Minibinder design against a hemerythrin-like domain

The target, a hemerythrin-like domain-containing protein from Gammaproteobacteria: MRSASASSACVNCMNCRSSVGCTIRRTRPWSTSDGPMKRHAALHGLSGEHHRALVLARRLRNLTQDVQPAAVQELLALWRAEVGPHFIAEEERLLPLFARYSAPDHPLIIETLRQHVLMRSLLDEIGELVDAHETPLAPLHALGDALREHVRFEENELFPAVEAALPEAQLQRLQMYFMSL

The starting binder, 72 residues long: MEYKFSNKEYFKAVAKRLAEEHAEGLEKLEKRSKKIKYDFGINDGDGNYSRYPYKELIEAAKEILEEEKKKQ

Co-folded model of the target and the binder:
Amino acid sequence: MRSASASSACVNCMNCRSSVGCTIRRTRPWSTSDGPMKRHAALHGLSGEHHRALVLARRLRNLTQDVQPAAVQELLALWRAEVGPHFIAEEERLLPLFARYSAPDHPLIIETLRQHVLMRSLLDEIGELVDAHETPLAPLHALGDALREHVRFEENELFPAVEAALPEAQLQRLQMYFMSL
Amino acid sequence: MEYKFSNKEYFKAVAKRLAEEHAEGLEKLEKRSKKIKYDFGINDGDGNYSRYPYKELIEAAKEILEEEKKKQ
């Protein structure tokens, strides 16, 4: 079945009329914007982790009631190894730094943390059901949905705002921090 | 321009907004987190939650809610 949902338009790709009208352009641009349509290097590590997070989100969304307990444990171990540390890096370094160049209660900080709290609450529910020897299918599906939407929120709203607010020197220091992890 | 605030000031500002929007959800999370056997990036494997900001956010939200009750 072909899904009719178009991928959300990348904000940067709105300026890439050349991809839609490349035959119209008189020159061969590398991009229709002032520079690369790329994430600042300081955020490359987090964006790479987002790619893997989307894979995990799809795996969670696709679980069926017959999932084996061992497979649930494997998915939770992947979460602990990859998503958990990703949230911590954002909470302990990215967001406080962004706050210092925006506001401590900036709406994007609040929304990021709200989504992190939501997913931790779902993890709590999953853990309780696992302890009770029950298959936590509904909260696993909800966790996959939440993770997918969270990644999209960070890529489309949070990360651009961080790039706009932080001075280049602070972005470079953030880059060095993330590379040392 | 860089804003100057302590980490405690930061968490209180964030918790105030979260408490205004999601106080019941934060209290439920706090109750459940004390029982979590599985540490999904919150726990270093020893049950230590002191560095994890959602605990601090929950405590700040509780302080704000208690302060609001006293104003009644």

The site combines a helical surface of the target, including hydrophobic Ile110, Leu113 and Val117 and basic Arg114 and Arg120, with a neighboring stretch from Arg100 to Asp105. The binder meets it with its N-terminal loop, first helix and several later residues. Every target residue named here is numbered above 72, so lower numbers belong to the binder.

All structures and effects come from comparing computed models, and none is measured. Each trial modifies the baseline, the best design so far.

Trial 1 makes K8E and I42A, in the binder's first helix and first strand, where neither residue steadily touches the target. Predicted engagement of the target wanes. The variant has no reliable pose, and contacts offer no explanation.

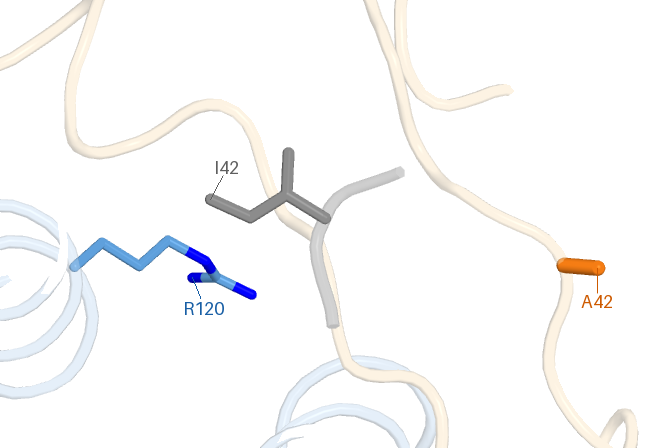
I42A near target Arg120, overlaid on the earlier pose, with the old side chain gray, the new one orange and target residues blue. These views use one predicted model apiece and draw its polar contacts as dashes; only those that persist from model to model count as bonds in the text.

Trial 2 makes Y3K and A15K. Loop residue Tyr3 lies along target Arg100, Tyr101 and Ser102 and pairs backbones with Arg100, while Ala15 has no regular partner. The prediction places the variant below the baseline. Its position on the target is uncertain, and either lysine could be responsible.

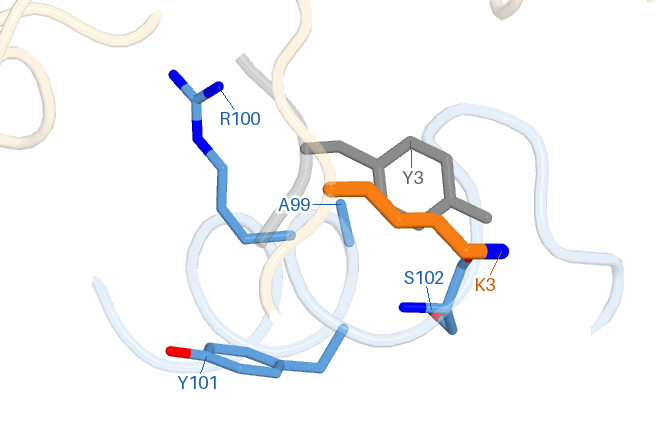
Y3K beside target Ala99 through Ser102.

Trial 3 makes Y3D, L29Q, P53E and Y54S. Besides Tyr3, this replaces the residues resting on target Val117, Glu91 and Arg120, respectively. The variant is predicted to associate less readily. No dependable pose emerges, plausibly because so much packing surface becomes polar at once.

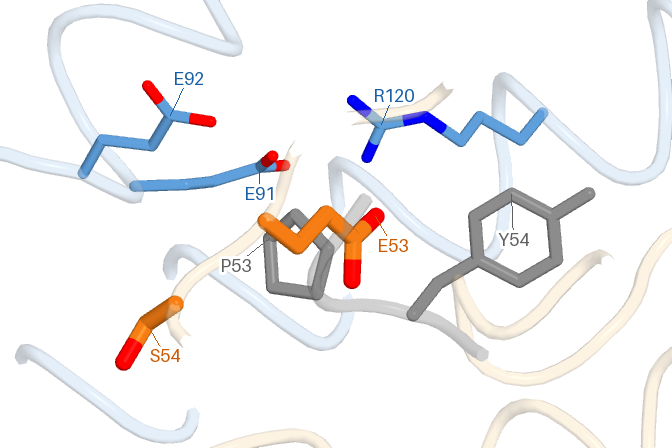
Y54S and P53E near target Glu91, Glu92 and Arg120, overlaid on the earlier pose.

Trial 4 makes F5Y and Y52F, adding one ring hydroxyl and removing another. Phe5 sits against target Ala99, Arg100 and Pro104, and Tyr52 against Arg120. The pair yields a looser binder in the model. The pose is unresolved, though a hydroxyl may fit poorly in Phe5's largely nonpolar surroundings.

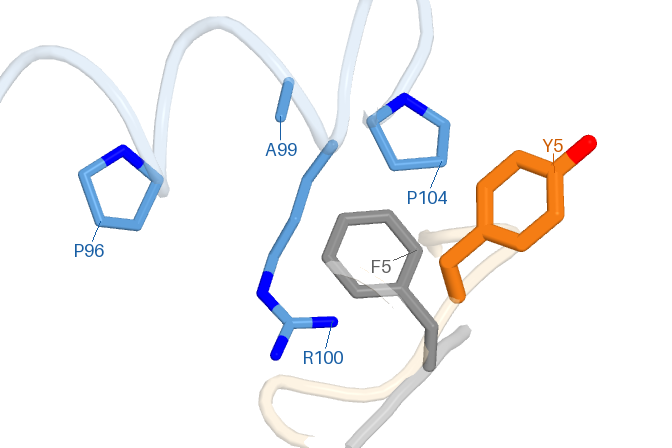
F5Y near target Pro96, Ala99, Arg100 and Pro104, overlaid on the earlier pose.

Trial 5 makes Y10R and K37V. Tyr10, in the first helix, covers target Pro96, Ala99, Pro104 and Ile109, and Lys37 forms a salt bridge with Asp131. The binder is now expected to grip more loosely. It finds no convincing placement, perhaps because of a charge on that hydrophobic patch, perhaps because of the missing bridge.

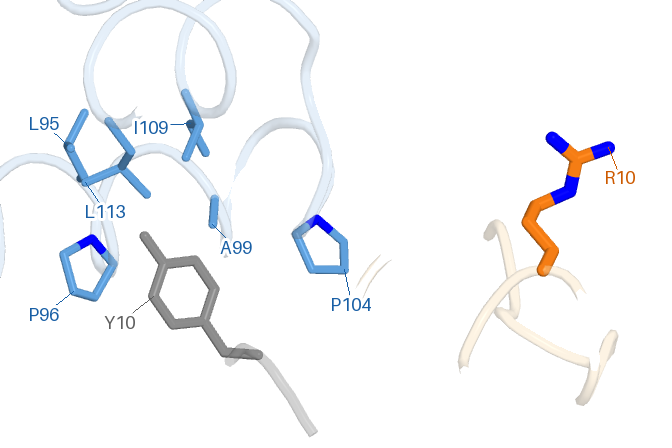
Y10R near target Pro96, Ala99, Pro104 and Ile109, overlaid on the earlier pose.

Trial 6 makes N7K and L29Q in the first helix, where Asn7 grazes target Arg100 and Leu29 leans on Val117. The computed effect is to weaken binding. With no trustworthy pose, both charge repulsion from Arg100 and lost hydrophobic contact with Val117 remain possible causes.

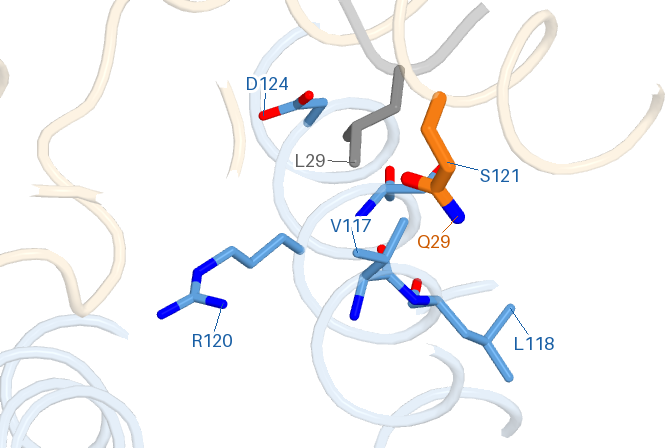
L29Q beside target Val117, Leu118 and Ser121.

Trial 7 makes D39F and I64A, in the first strand and second helix, both without consistent target contact. Predicted engagement intensifies greatly, and this variant becomes the baseline. Neither new side chain contacts the target steadily, but the binder shifts. Its Glu2 gains a salt bridge with Arg100, and Tyr38 meets Arg120 and hydrogen-bonds to Asp124, while Pro53 leaves Glu91. The benefit seems indirect, perhaps through the binder's own packing, and cannot be assigned to either replacement.

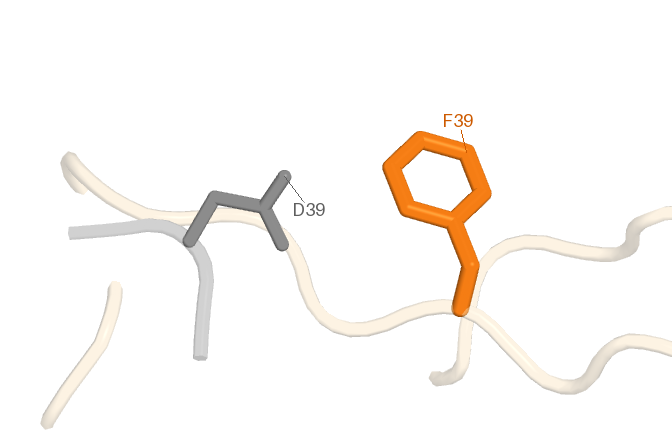
D39F, with the old binder overlaid on the new pose and no target residue close enough to draw.

Trial 8 makes Y3A and D44P. Tyr3 still lines target Arg100 through Ser102, and strand residue Asp44 brushes Arg93 and Arg100. Modelling puts the variant far below the baseline. Ala3 keeps the backbone pairing but loses Tyr101 and Ser102, and the pose moves, breaking the Glu2 bridge and Tyr38's new contacts. Proline, which lacks a backbone NH, may also disrupt the strand.

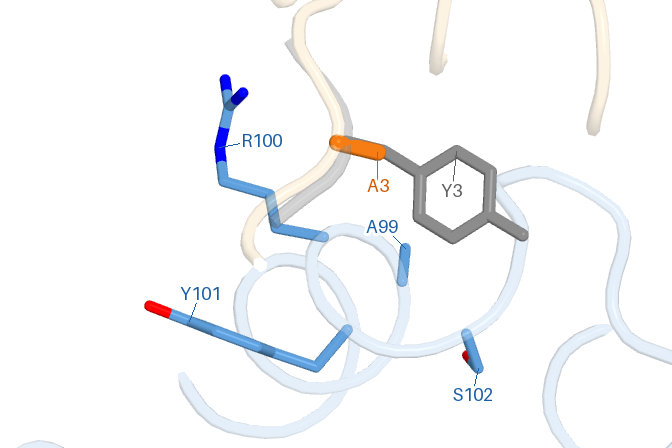
Y3A beside target Ala99 through Ser102.

Trial 9 makes Y3F and R17Y, removing Tyr3's hydroxyl and an arginine that lies on target Ile110 and forms a salt bridge with Asp105. Association is predicted to be less favorable. Phe3 loses Ser102, including a hydrogen bond to its backbone. Tyr17 preserves the packing without the bridge, and Tyr38's bond to Asp124 disappears. These lost polar links probably outweigh the retained shape.

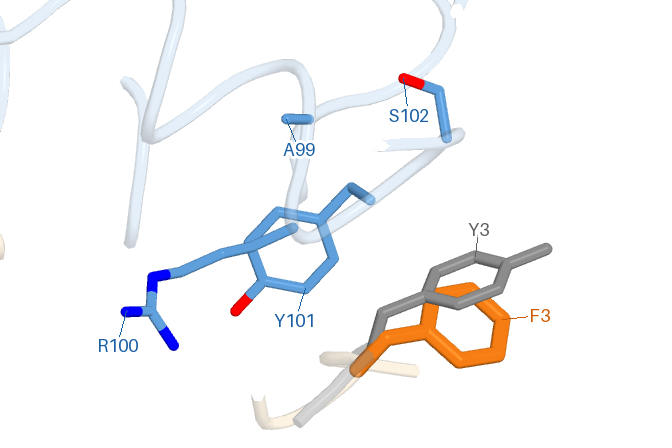
Y3F beside target Ala99 through Ser102.

Trial 10 makes Y3E, R17L, E21Q and L29E. The positions contact, in order, target Arg100 through Ser102, Asp105 and Ile110, Ile110 only faintly, and Val117. Together they yield a far looser predicted binder. No pose is credible. Removing the Asp105 bridge and putting a charge against Val117 are both reasonable suspects.

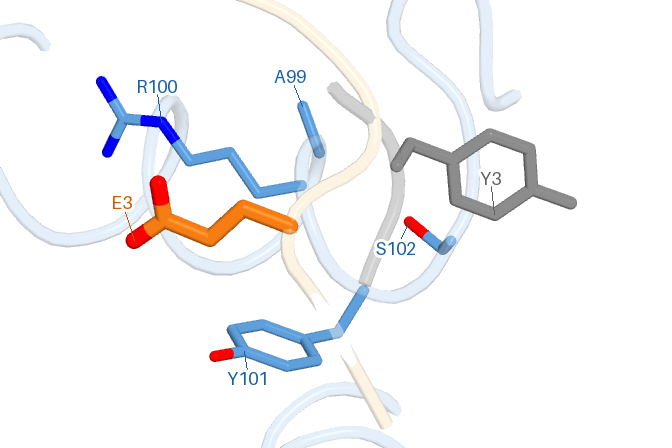
Y3E beside target Ala99 through Ser102.

Trial 11 makes E2I, Y3W, K28E and Y54W. Next to Tyr3, Glu2 bonds to target Arg100 and Tyr101. Lys28 has no steady partner, and Tyr54 touches Val117 and hydrogen-bonds to Arg120. The binder should grip about as tightly as before, by prediction, so the baseline stays. Ile2 and Trp54 retain packing but lose their polar bonds, and Tyr38 loses its bond to Asp124. Trp3 keeps Ser102 and reaches Ala103 and Pro104, which may compensate.

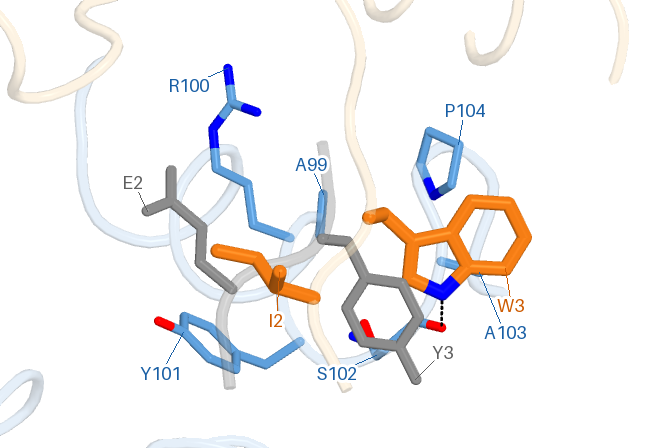
Y3W and E2I beside target Ala99 through Pro104.

Trial 12 makes Y3K and G25E, changing the tyrosine along target Arg100 through Ser102 and a helical glycine with no lasting contact. The modelled effect is to strengthen binding, and both replacements join the baseline. Lys3 maintains the hydrogen bonds to the backbones of Arg100 and Ser102, while Glu25 forms a salt bridge with Arg114. That bridge may help, as may glutamate's greater helix propensity. Since Y3K also appears in trial 2, its value seems to depend on its context.

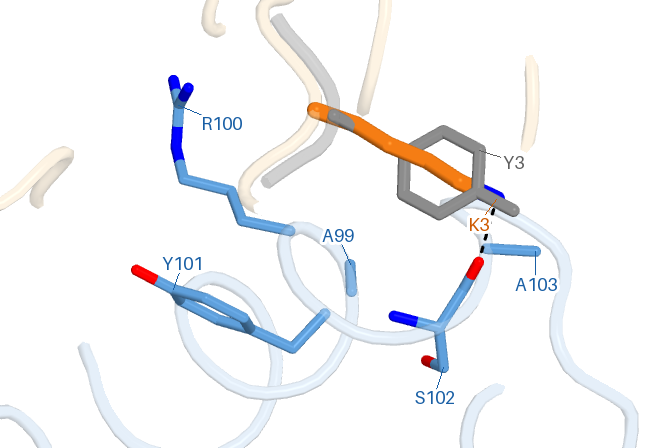
Y3K beside target Ala99 through Ala103.

Trial 13 makes S33R and N43Y. Loop residue Ser33 hydrogen-bonds to target Asp124, and strand residue Asn43 pairs backbones with Glu92 and also bonds to Arg93. Computed engagement falls sharply. The binder shifts, leaving Arg33 without a regular partner and Tyr43 just skimming Arg80. Bulky side chains probably cannot reproduce these close polar contacts, even with arginine's charge suited to Asp124.

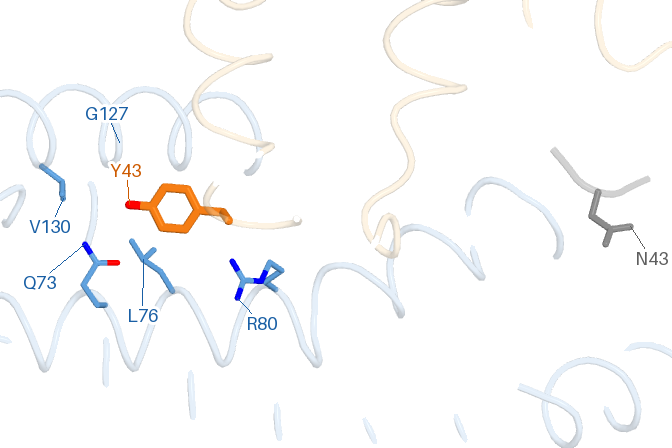
N43Y near target Gln73, Leu76 and Arg80, with the old binder overlaid on the new pose.

Trial 14 makes H22I, E25A, K34N and L57E. His22 and Glu25 both meet target Arg114, Lys34 touches Glu128, and Leu57 has no steady target contact. The prediction ranks this far beneath the baseline. Ile22 adds Val117, but the Arg114 bridge and Lys34's contact vanish as the pose changes. Losing the bridge may matter, and Glu57 could unsettle the binder's fold.

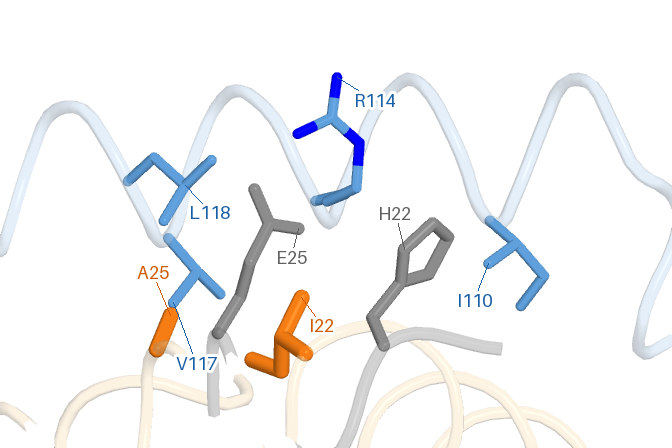
H22I and E25A beside target Ile110, Arg114, Val117 and Leu118.

Trial 15 makes K35F and I42L. Lys35 lightly contacts target Asp124 and Glu128, and Ile42 now rests on Pro96. The variant is expected to associate far less readily. Phe35 reaches Val117 in a displaced pose, while Leu42 leaves Pro96, Ser33 loses Asp124 and Phe40 loses Leu113. The new hydrophobic contacts apparently do not make up for those lost.

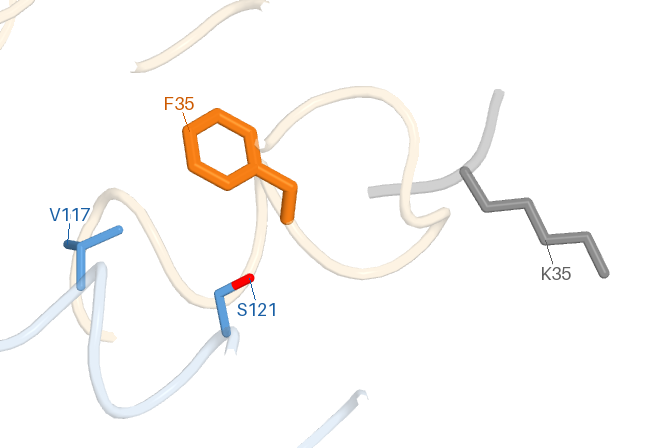
K35F near target Val117 and Ser121, with the old binder overlaid on the new pose.

Trial 16 makes K28N, I42A, G45E and Y52F. Ile42 lies on target Pro96, Gly45 grazes Arg93 and Arg173, and the other two have no consistent partners at this stage. The set yields a tighter predicted binder and is carried forward. Ala42 keeps Pro96 and Glu45 lies against Arg100. Ile36 gains Arg120 and Ser121, and Phe39 gains Leu113, although Tyr38 releases Arg120 and Asp124. A smaller residue 42 may let the strand settle, but no replacement is isolated, and I42A and Y52F each belong to a weaker predicted variant of the starting design.

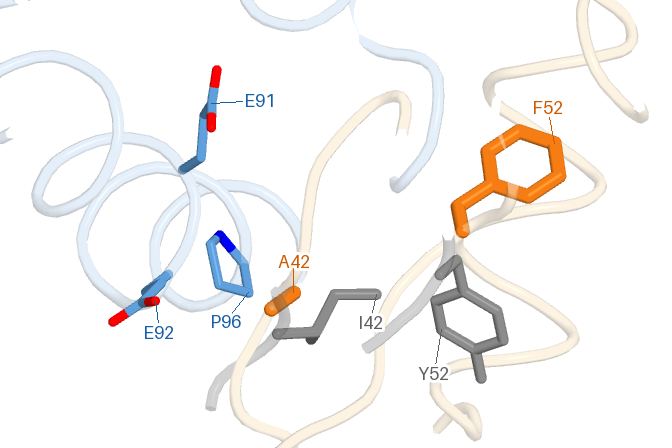
I42A and Y52F near target Glu91, Glu92 and Pro96.

Trial 17 makes R32K and A42R. Arg32 lies on target Ser121 and forms a salt bridge with Glu125, while Ala42 touches Pro96. The modelled grip becomes far looser. Lys32 loses the bridge despite keeping the charge, and Arg42 sits close to the target's Arg100, where repulsion is likely. Asn43 also loses a hydrogen bond to Glu92.

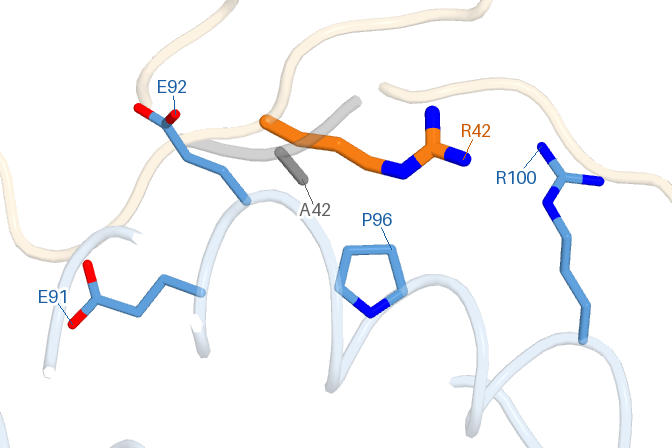
A42R beside target Glu91, Glu92, Pro96 and Arg100.

The best design comes from trial 16 and carries Y3K, G25E, K28N, D39F, I42A, G45E, Y52F and I64A. It is predicted to bind far better than the start, with a confidently modelled interface.

Its sequence: MEKKFSNKEYFKAVAKRLAEEHAEELENLEKRSKKIKYFFGANDEDGNYSRFPYKELIEAAKEALEEEKKKQ

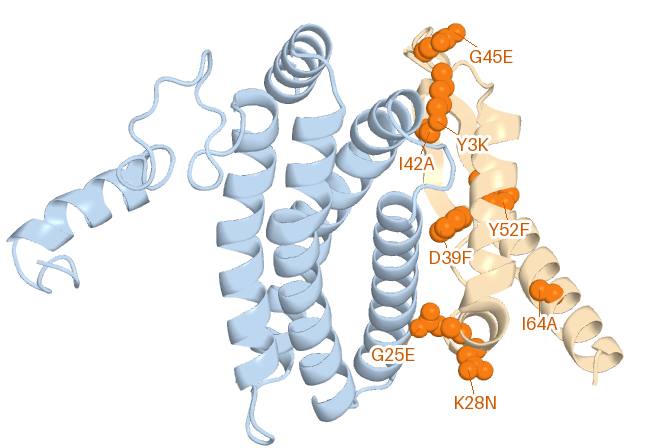
The whole final complex, with the target pale blue, the binder pale orange and side chains that differ from the start as orange spheres.

The predictions favor hydrophobic coverage of two target patches. Binder Phe5, Tyr10 and Ala13 cover the area around Ala99 and Pro104, while Val14, Leu18, Leu29, Phe39, Phe40 and Tyr54 line the helix from Ile110 to Leu118. Around these, they favor matched polar partners: Arg17 for Asp105, Glu25 for Arg114, Arg32 for Glu125, and small Ser33 for Asp124. Backbone pairing holds binder position 3 to Arg100 and Asn43 to Glu92. Position 3 seems best served by a long side chain that also keeps the bond to Ser102, and position 42 by a compact nonpolar one against Pro96.

Because replacements always come in groups, the cautions are inferences too. The predictions disfavor polar residues at 29, arginine at 10 or 42, proline at 44, bulky residues at 33 and 43, and giving up the salt bridges at 17, 25 and 32.